The target is chorismate mutase from Bacillales, an enzyme that converts chorismate to prephenate in aromatic amino acid biosynthesis. The site consists mostly of strand residues, with loops and helices at its margins. The binder is an 82-residue minibinder. All structures and mutational effects described here are computed, and none has been measured experimentally.

Target sequence: MRAIRGATTIETNSPEAIYAATKELFEEILTQNEITDSEQLTSVIITVTEDIFAAFPAKAVRETPGFEYVPVMGMQEIPVPNSLPMCIRFMVFTDLHKPLEAINHVYLRGAKVLRPDLVKEEDA

Starting binder: SKELIETLTGYDKKGRKVVGELYREGDTFYLYFYFYDANGDLDYYAKEFIDFEAKESYYDEEYYSVEEVKQAMANMMAAFLQ

Co-folded model of the target and the binder:
């Protein structure tokens, strides 16, 4: 079993912003790891910082076509001083038989500061 | 008060210890992970608590069983030890 990690941020604590950012992150995780079949996923854990509370992000995963039955659990991240605010994090558990270094972790928007070494930029 | 439900201890491929502790208080679970360095000293800890819409009334409630939370804890531990 492998775990794929990801994170993103939102600017507004609203259901629309939460769902849009969650969907964006989940779809990017699927794309970058070549996951096309929900049977490749065992489960998903989503955490939010305490400043995100207008909706459950798990809904955006369940509404992803083809992934309606993937087990998803939501958690609230305990606040730590100087941590990134307005942050949504993913742990995606999968049966992919890739080496650890072949797993593509995904950091979007303001969350890129967490893993600048993993962020890939296109050459102009 | 919080009740300790489960403790897991594991070692990653570099021999570094990770300890997970799961507590319950009412409908809320508290999941703590303690990460130790190669010298056996506590390096940092991560705290997660599992709370869901039970405190909020603007959409459907979700309850997780103790077994579901224990499985999530085990999955996170396995991921940290890789």
């Amino acid at each position: 079993m492998r775990a794929i990690r990801g994170a993103t941020t939102i600017e507004t604590n609203s259901p629309e912003a939460i769902y849009a950012a969650t969907k964006e992150l989940f779809e990017e995780i699927l794309t970058q790891n070549e996951i096309t079949d929900s049977e490749q996923l065992t489960s998903v854990i989503i955490t939010v910082t305490e400043d995100i509370f207008a909706a459950f992000p798990a809904k955006a995963v369940r509404e992803t076509p083809g992934f309606e039955y993937v087990p998803v659990m939501g958690m609230q991240e305990i606040p730590v001083p100087n941590s990134l605010p307005m942050c949504i994090r993913f742990m995606v558990f999968t049966d992919l038989h890739k080496p650890l270094e072949a797993i593509n972790h995904v950091y979007l928007r303001g969350a890129k500061v967490l893993r600048p070494d993993l962020v890939k930029e296109e050459d102009a | 008060s919080k009740e300790l439900i489960e403790t897991l201890t594991g070692y990653d491929k570099k021999g570094r210890k990770v300890v997970g502790e799961l507590y319950r208080e009412g409908d809320t679970f508290y999941l703590y992970f303690y990460f130790y360095d190669a010298n056996g000293d506590l390096d940092y800890y991560a705290k997660e608590f599992i709370d869901f819409e039970a405190k909020e009334s603007y959409y459907d409630e979700e309850y997780y069983s103790v077994e579901e939370v224990k499985q999530a804890m085990a999955n996170m531990m396995a991921a940290f030890l890789q």

At the outset, the binder's fourth strand pairs with the target backbone at Gln76 and Ile78. The binder's helix lies over target Met73, Ile45, Met91 and Phe93 and reaches Met1 and Arg5. Each round mutates the incumbent, the best design so far, and is compared with it.

## Round 1

Binder Glu48, in the fourth strand, is mutated to Ala. The glutamate lightly touches target Thr47, Met75, Gln76 and Glu77.

Predicted affinity falls sharply, and no reliable binding mode emerges. Such light contacts hardly explain the loss, although alanine may leave this patch uncovered and also favors strands only weakly.

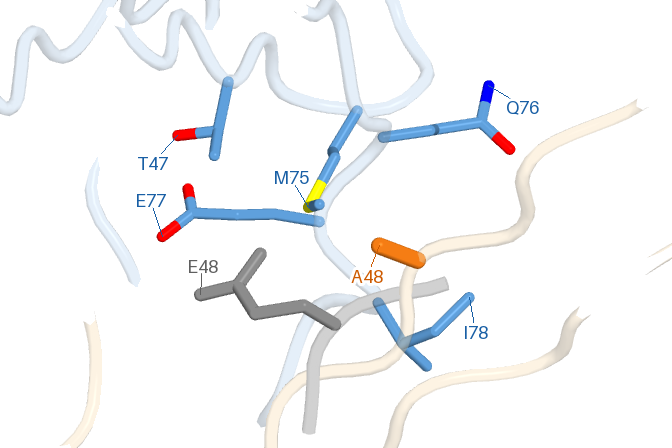
Binder Glu48 to Ala near target Thr47, Met75 and Glu77, with the old side chain gray, the new one orange and target residues blue. Dashes in these pictures mark polar contacts in a single prediction; the text follows the consensus of the predictions, so the two can differ.

## Round 2

Two mutations are made in the binder's helix, Ala72 to Pro and Phe80 to Ile. Ala72 rests against target Met73, and Phe80 against target Arg5.

The result is a large predicted loss, with the binder's placement uncertain. Proline can disrupt a helix, and isoleucine lacks a flat face to lay against arginine, so either could be responsible.

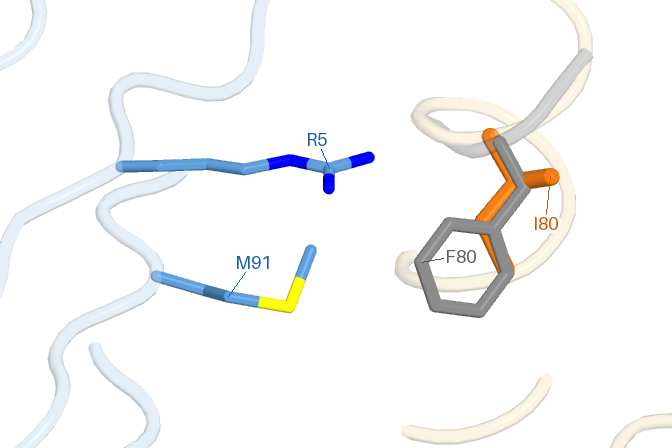
Binder Phe80 to Ile, overlaid on the earlier pose, with target Arg5 and Met91.

## Round 3

Glu68, a binder helix residue that grazes target Met73, becomes His.

Predicted affinity decreases greatly, and the complex cannot be modelled with confidence. The marginal contact does not account for this; glutamate may matter for its charge or for helix stability.

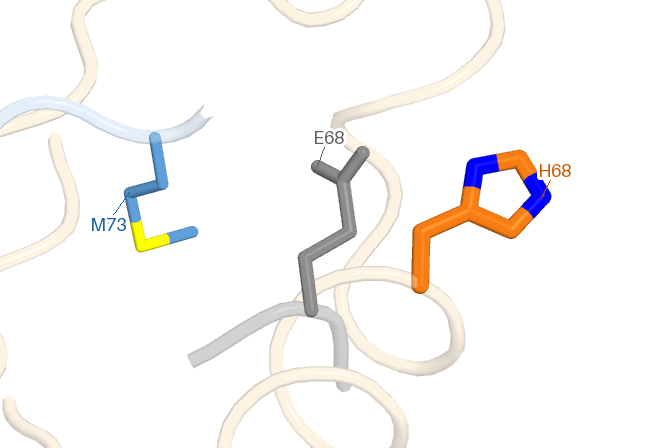
Binder Glu68 to His beside target Met73.

## Round 4

Binder Phe80, whose ring lies against target Arg5, is mutated to Gln.

This single mutation brings a large predicted loss and leaves no dependable pose. An aromatic ring can cover the aliphatic stem of arginine and attract its positive charge, which glutamine presumably cannot reproduce. The same reasoning would apply to isoleucine in round 2.

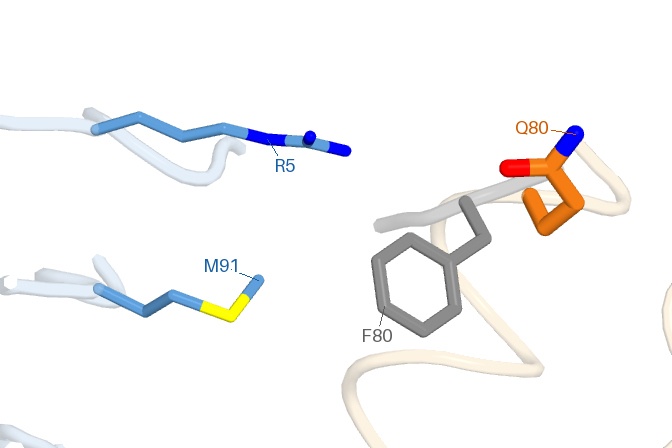
Binder Phe80 to Gln, superposed on the earlier pose, with target Arg5 and Met91.

## Round 5

The binder receives Tyr59 to Phe and Gln82 to Tyr. Tyr59, in a loop, brushes target Ala54 and Ala55. The terminal Gln82 hydrogen-bonds to the backbone of target Met1 and contacts target Leu100.

Predicted affinity falls steeply, and no convincing arrangement of the chains is found. Removal of the glutamine amide or of the Tyr59 hydroxyl could each contribute.

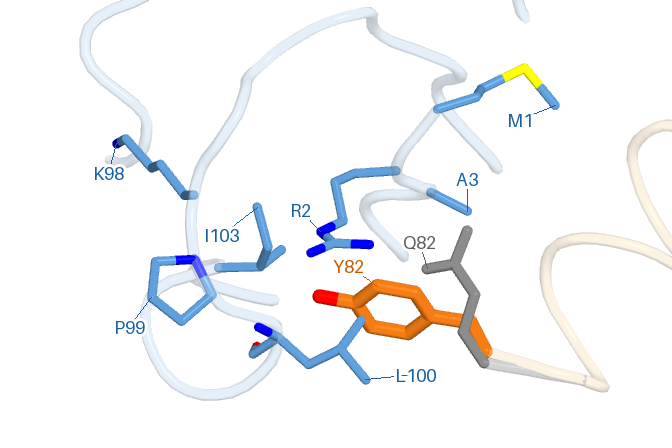
Binder Gln82 to Tyr, placed on the earlier pose, near target Met1, Arg2, Ala3 and Leu100.

## Round 6

Binder Tyr59 to Phe is now paired with Gln82 to Phe. The original residues again meet target Ala54 and Ala55, and target Met1 and Leu100, respectively.

A large predicted loss follows, again without a trustworthy pose. A ring may be unsuitable at position 82, but both rounds share Phe59, which could equally be the cause.

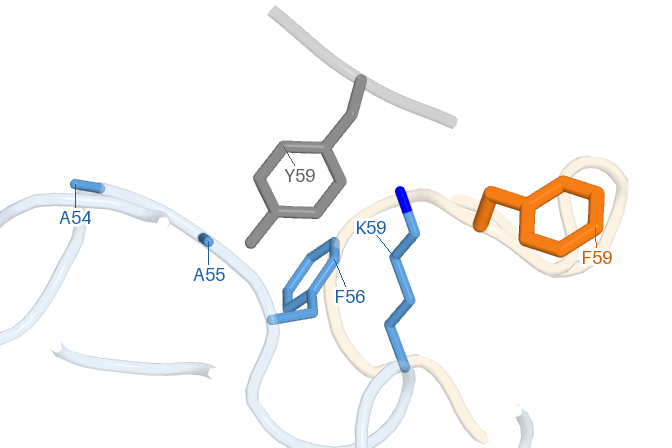
Binder Tyr59 to Phe, overlaid on the earlier pose, with target Ala54, Ala55 and Phe56.

## Round 7

The binder mutations are Phe49 to Tyr and Asn75 to Ser. Phe49 pairs through its backbone with target Gln76 and also leans on that residue. Asn75, in the helix, contacts target Met1 and Phe93.

Predicted affinity decreases markedly, and the binding mode is unresolved. Serine may be too short to replace asparagine, though an effect of the added tyrosine hydroxyl cannot be excluded.

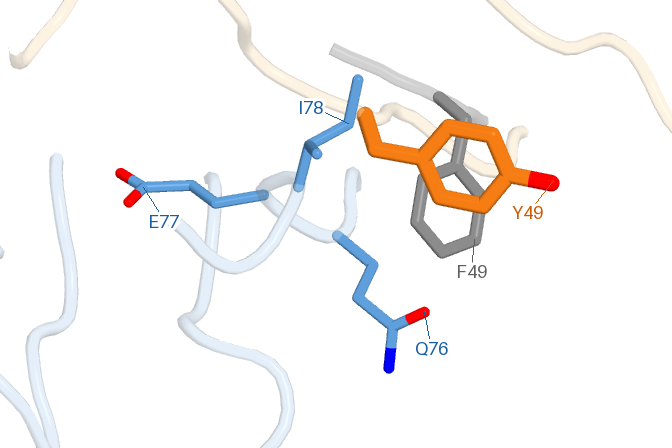
Binder Phe49 to Tyr alongside target Gln76, Glu77 and Ile78.

## Round 8

In the binder's fourth strand, Lys47 becomes Gly and Phe49 becomes Lys. The original residues form backbone hydrogen bonds with target Ile78 and Gln76, respectively, and their side chains rest on the same partners.

Predicted affinity rises substantially, and this variant becomes the incumbent, carrying both mutations forward. The backbone bonds persist while the side-chain packing at both positions disappears. Between them, binder Glu48 now presses against target Met75 and Glu77 and hydrogen-bonds to the Glu77 backbone. The salt bridge from binder Glu62 to target Arg62 is lost. Less flanking bulk may let the strand seat more closely, but neither mutation can be credited alone.

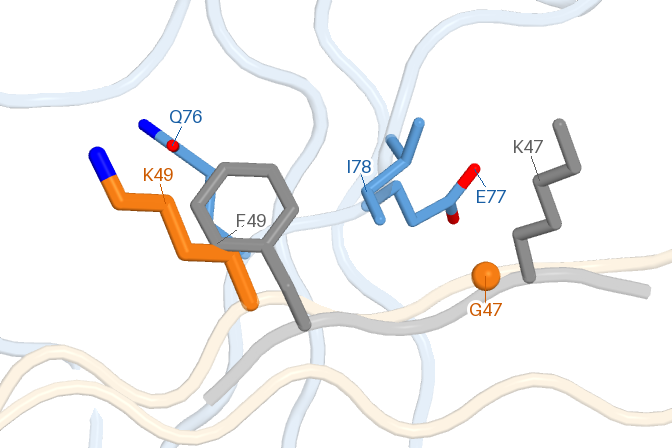
Binder Lys47 to Gly and Phe49 to Lys opposite target Gln76, Glu77 and Ile78.

## Round 9

Binder Glu61 to Ala is combined with Ala79 to Val. Glu61 is a loop residue with no persistent target contact, whereas Ala79, in the helix, makes a backbone hydrogen bond to target Arg5.

The pair produces a large predicted loss and no well-defined complex. Branched valine could crowd this close approach or weaken the helix, although Glu61 may have an indirect role.

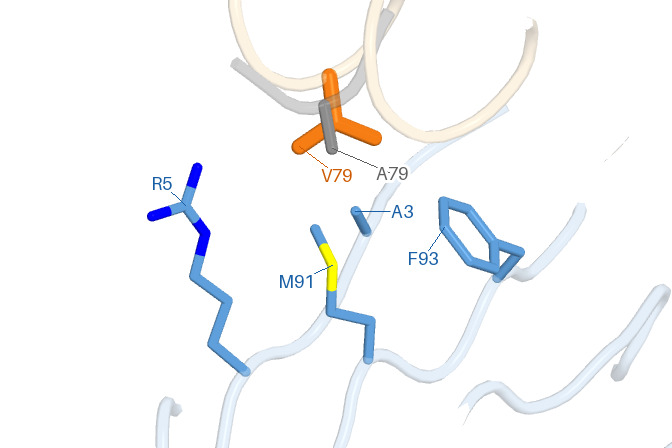
Binder Ala79 to Val, superposed on the earlier pose, with target Ala3, Arg5, Met91 and Phe93.

## Round 10

Ala78, a binder helix residue in slight contact with target Met1, is mutated to Glu.

Predicted affinity is essentially unchanged, and the incumbent stays. Glu78 lies against Met1, and binder Gln82 regains its hydrogen bond to the Met1 backbone, but binder Glu48 loses its packing against target Glu77. These changes may offset one another, and position 78 appears to have room for a longer, charged side chain.

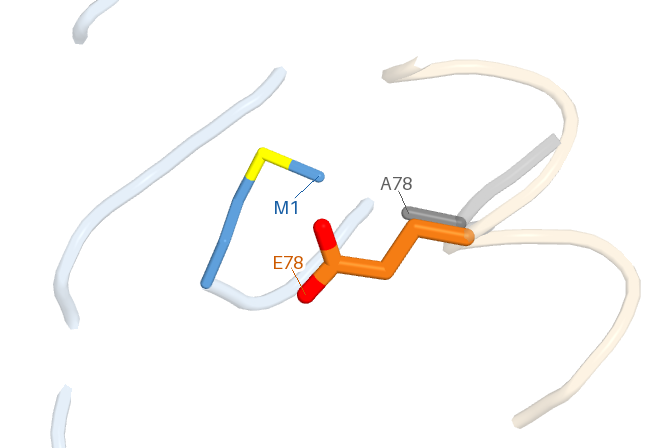
Binder Ala78 to Glu next to target Met1.

## Round 11

Binder Val69, in the helix and only just reaching target Met73, becomes Ala.

Predicted affinity falls heavily, with no credible pose remaining. The faint contact is an insufficient explanation; valine may instead support the helix within the binder's own fold.

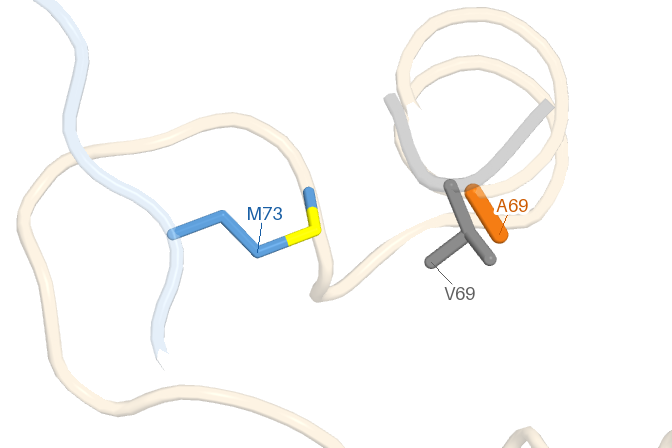
Binder Val69 to Ala, placed on the earlier pose, near target Met73.

## Round 12

The mutation is Ile50 to Tyr in the binder's fourth strand, where isoleucine sits against target Met75.

There is a large predicted loss. The binder shifts, and Tyr50 finds no stable target contact. The backbone bond from binder Gly47 to target Ile78 disappears, as does the packing of binder Glu48 on target Thr47 and Met75. A long ring with a polar tip probably fits this nonpolar spot poorly and disturbs the strand pairing.

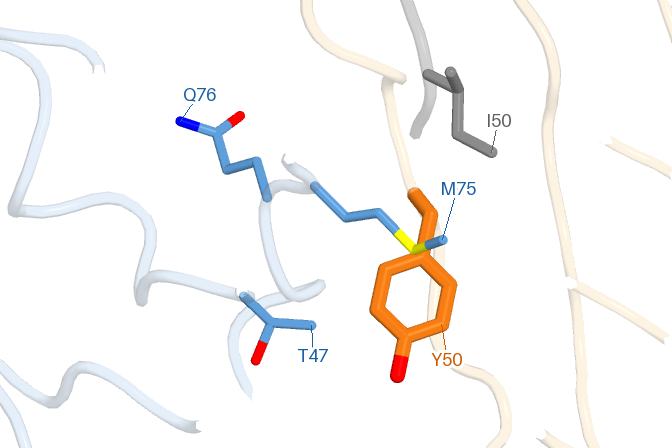
Binder Ile50 to Tyr, with the old binder overlaid on the new pose, near target Thr47, Met75 and Gln76.

## Round 13

Binder Ala72, the helix residue facing target Met73, is changed to Leu.

Predicted affinity decreases sharply, and the model offers no reliable placement. Although leucine matches the nonpolar surroundings, its branched end may not fit where the helix approaches the target.

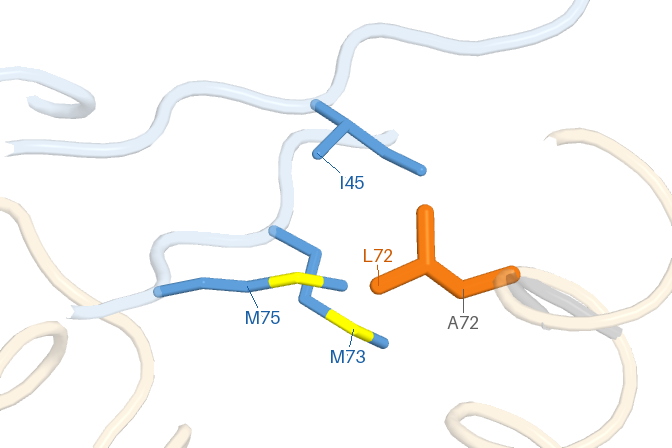
Binder Ala72 to Leu, superposed on the earlier pose, with target Ile45, Met73 and Met75.

## Round 14

Binder Glu48 is mutated to Phe. In the incumbent, the glutamate contacts target Thr47, Met75 and Glu77 and hydrogen-bonds to the Glu77 backbone.

Predicted affinity increases, and Phe48 joins the incumbent. The ring covers the same residues without the hydrogen bond. It probably offers a better nonpolar surface to Thr47 and Met75 while removing a negative charge beside Glu77. Together with alanine in round 1, this suggests that the patch favors ample coverage.

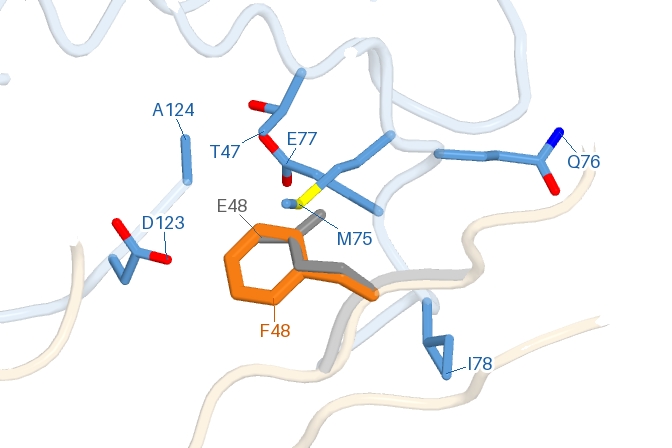
Binder Glu48 to Phe among target Thr47, Met75, Gln76 and Glu77.

## Round 15

Binder Phe48 to Tyr is tested with Ala72 to Lys. Phe48 covers target Thr47, Met75 and Glu77, while Ala72 meets target Met73.

The outcome is a predicted loss. Tyr48 keeps the contacts of phenylalanine, and Lys72 hydrogen-bonds to target Ser43 and lies along target Ile45 and Met73. Binder Asn75, however, no longer rests on target Met1. Flexible lysine may find a path unavailable to leucine while still displacing the helix. Burying either its charge or the tyrosine hydroxyl could also be costly.

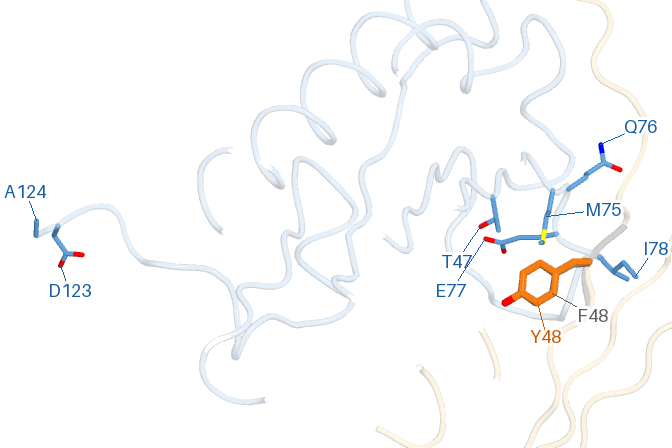
Binder Phe48 to Tyr near target Thr47, Met75 and Glu77.

## Round 16

The binder mutations are Phe35 to Tyr and Lys49 to Phe. Phe35, in the third strand, has no lasting target contact, and Lys49 pairs through its backbone with target Gln76.

Predicted affinity falls. Tyr35 skims target Ala124, and Phe49 keeps the backbone bond and restores packing against Gln76. These added contacts do not explain the loss. The result is consistent with a preference for lysine at position 49, but Tyr35 prevents a firm assignment.

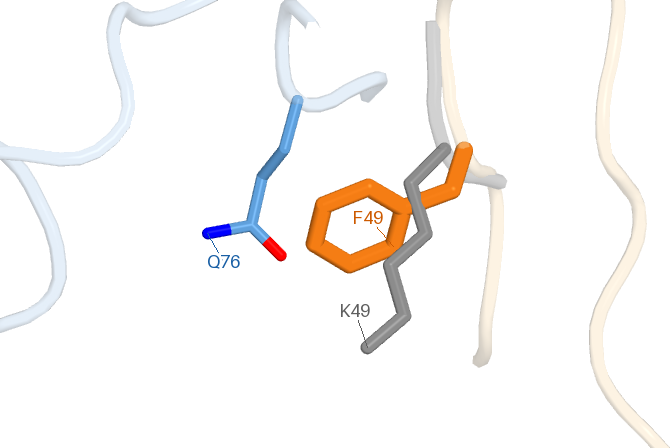
Binder Lys49 to Phe beside target Gln76.

## What the predictions favor

The best design overall is that of round 14, carrying Lys47 to Gly, Glu48 to Phe and Phe49 to Lys. It shows a large predicted gain over the start, and its interface is modelled with confidence.

Final binder: SKELIETLTGYDKKGRKVVGELYREGDTFYLYFYFYDANGDLDYYAGFKIDFEAKESYYDEEYYSVEEVKQAMANMMAAFLQ

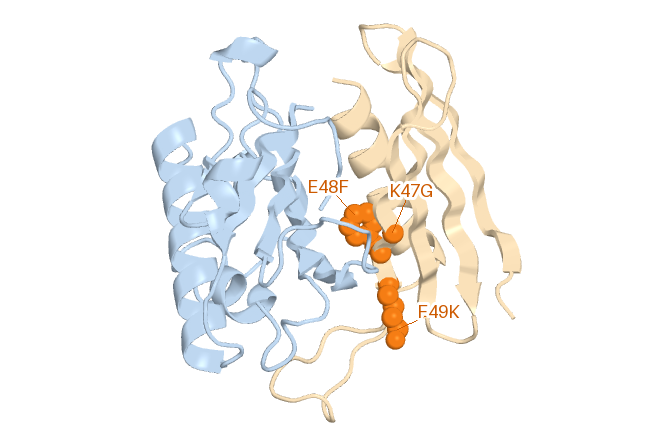
The final complex, with the target pale blue, the binder pale orange and side chains that differ from the start as orange spheres.

The predictions favor a binder strand that pairs with the target backbone at Gln76 and Ile78, with Gly47 and Lys49 preferred as a combination. Side-chain packing comes from a nonpolar ring at binder position 48, over target Thr47, Met75 and Glu77, and from compact, aliphatic Ile50 against target Met73 and Met75.

On the binder's helix, they favor small Ala72 against target Met73 and aromatic Phe80 against target Arg5 and Met91, with Glu68 and Val69 retained. Binder Asn75 and Ala79 also appear worth keeping, although each was changed only in a pair. Binder Met76 on target Ile45, Met75 and Met91, and Tyr64 at target Met73 and Gly74, contribute contacts but remain untested. So do the salt bridges from binder Arg16 and Glu53 to target Glu121 and Arg62, respectively.

The clearest changes to avoid, according to the predictions, are alanine at binder position 48 or 69, tyrosine at 50, histidine at 68, leucine at 72 and glutamine at 80. Extra contacts alone do not ensure a predicted gain, and the favored designs keep the strand paired and the helix closely seated.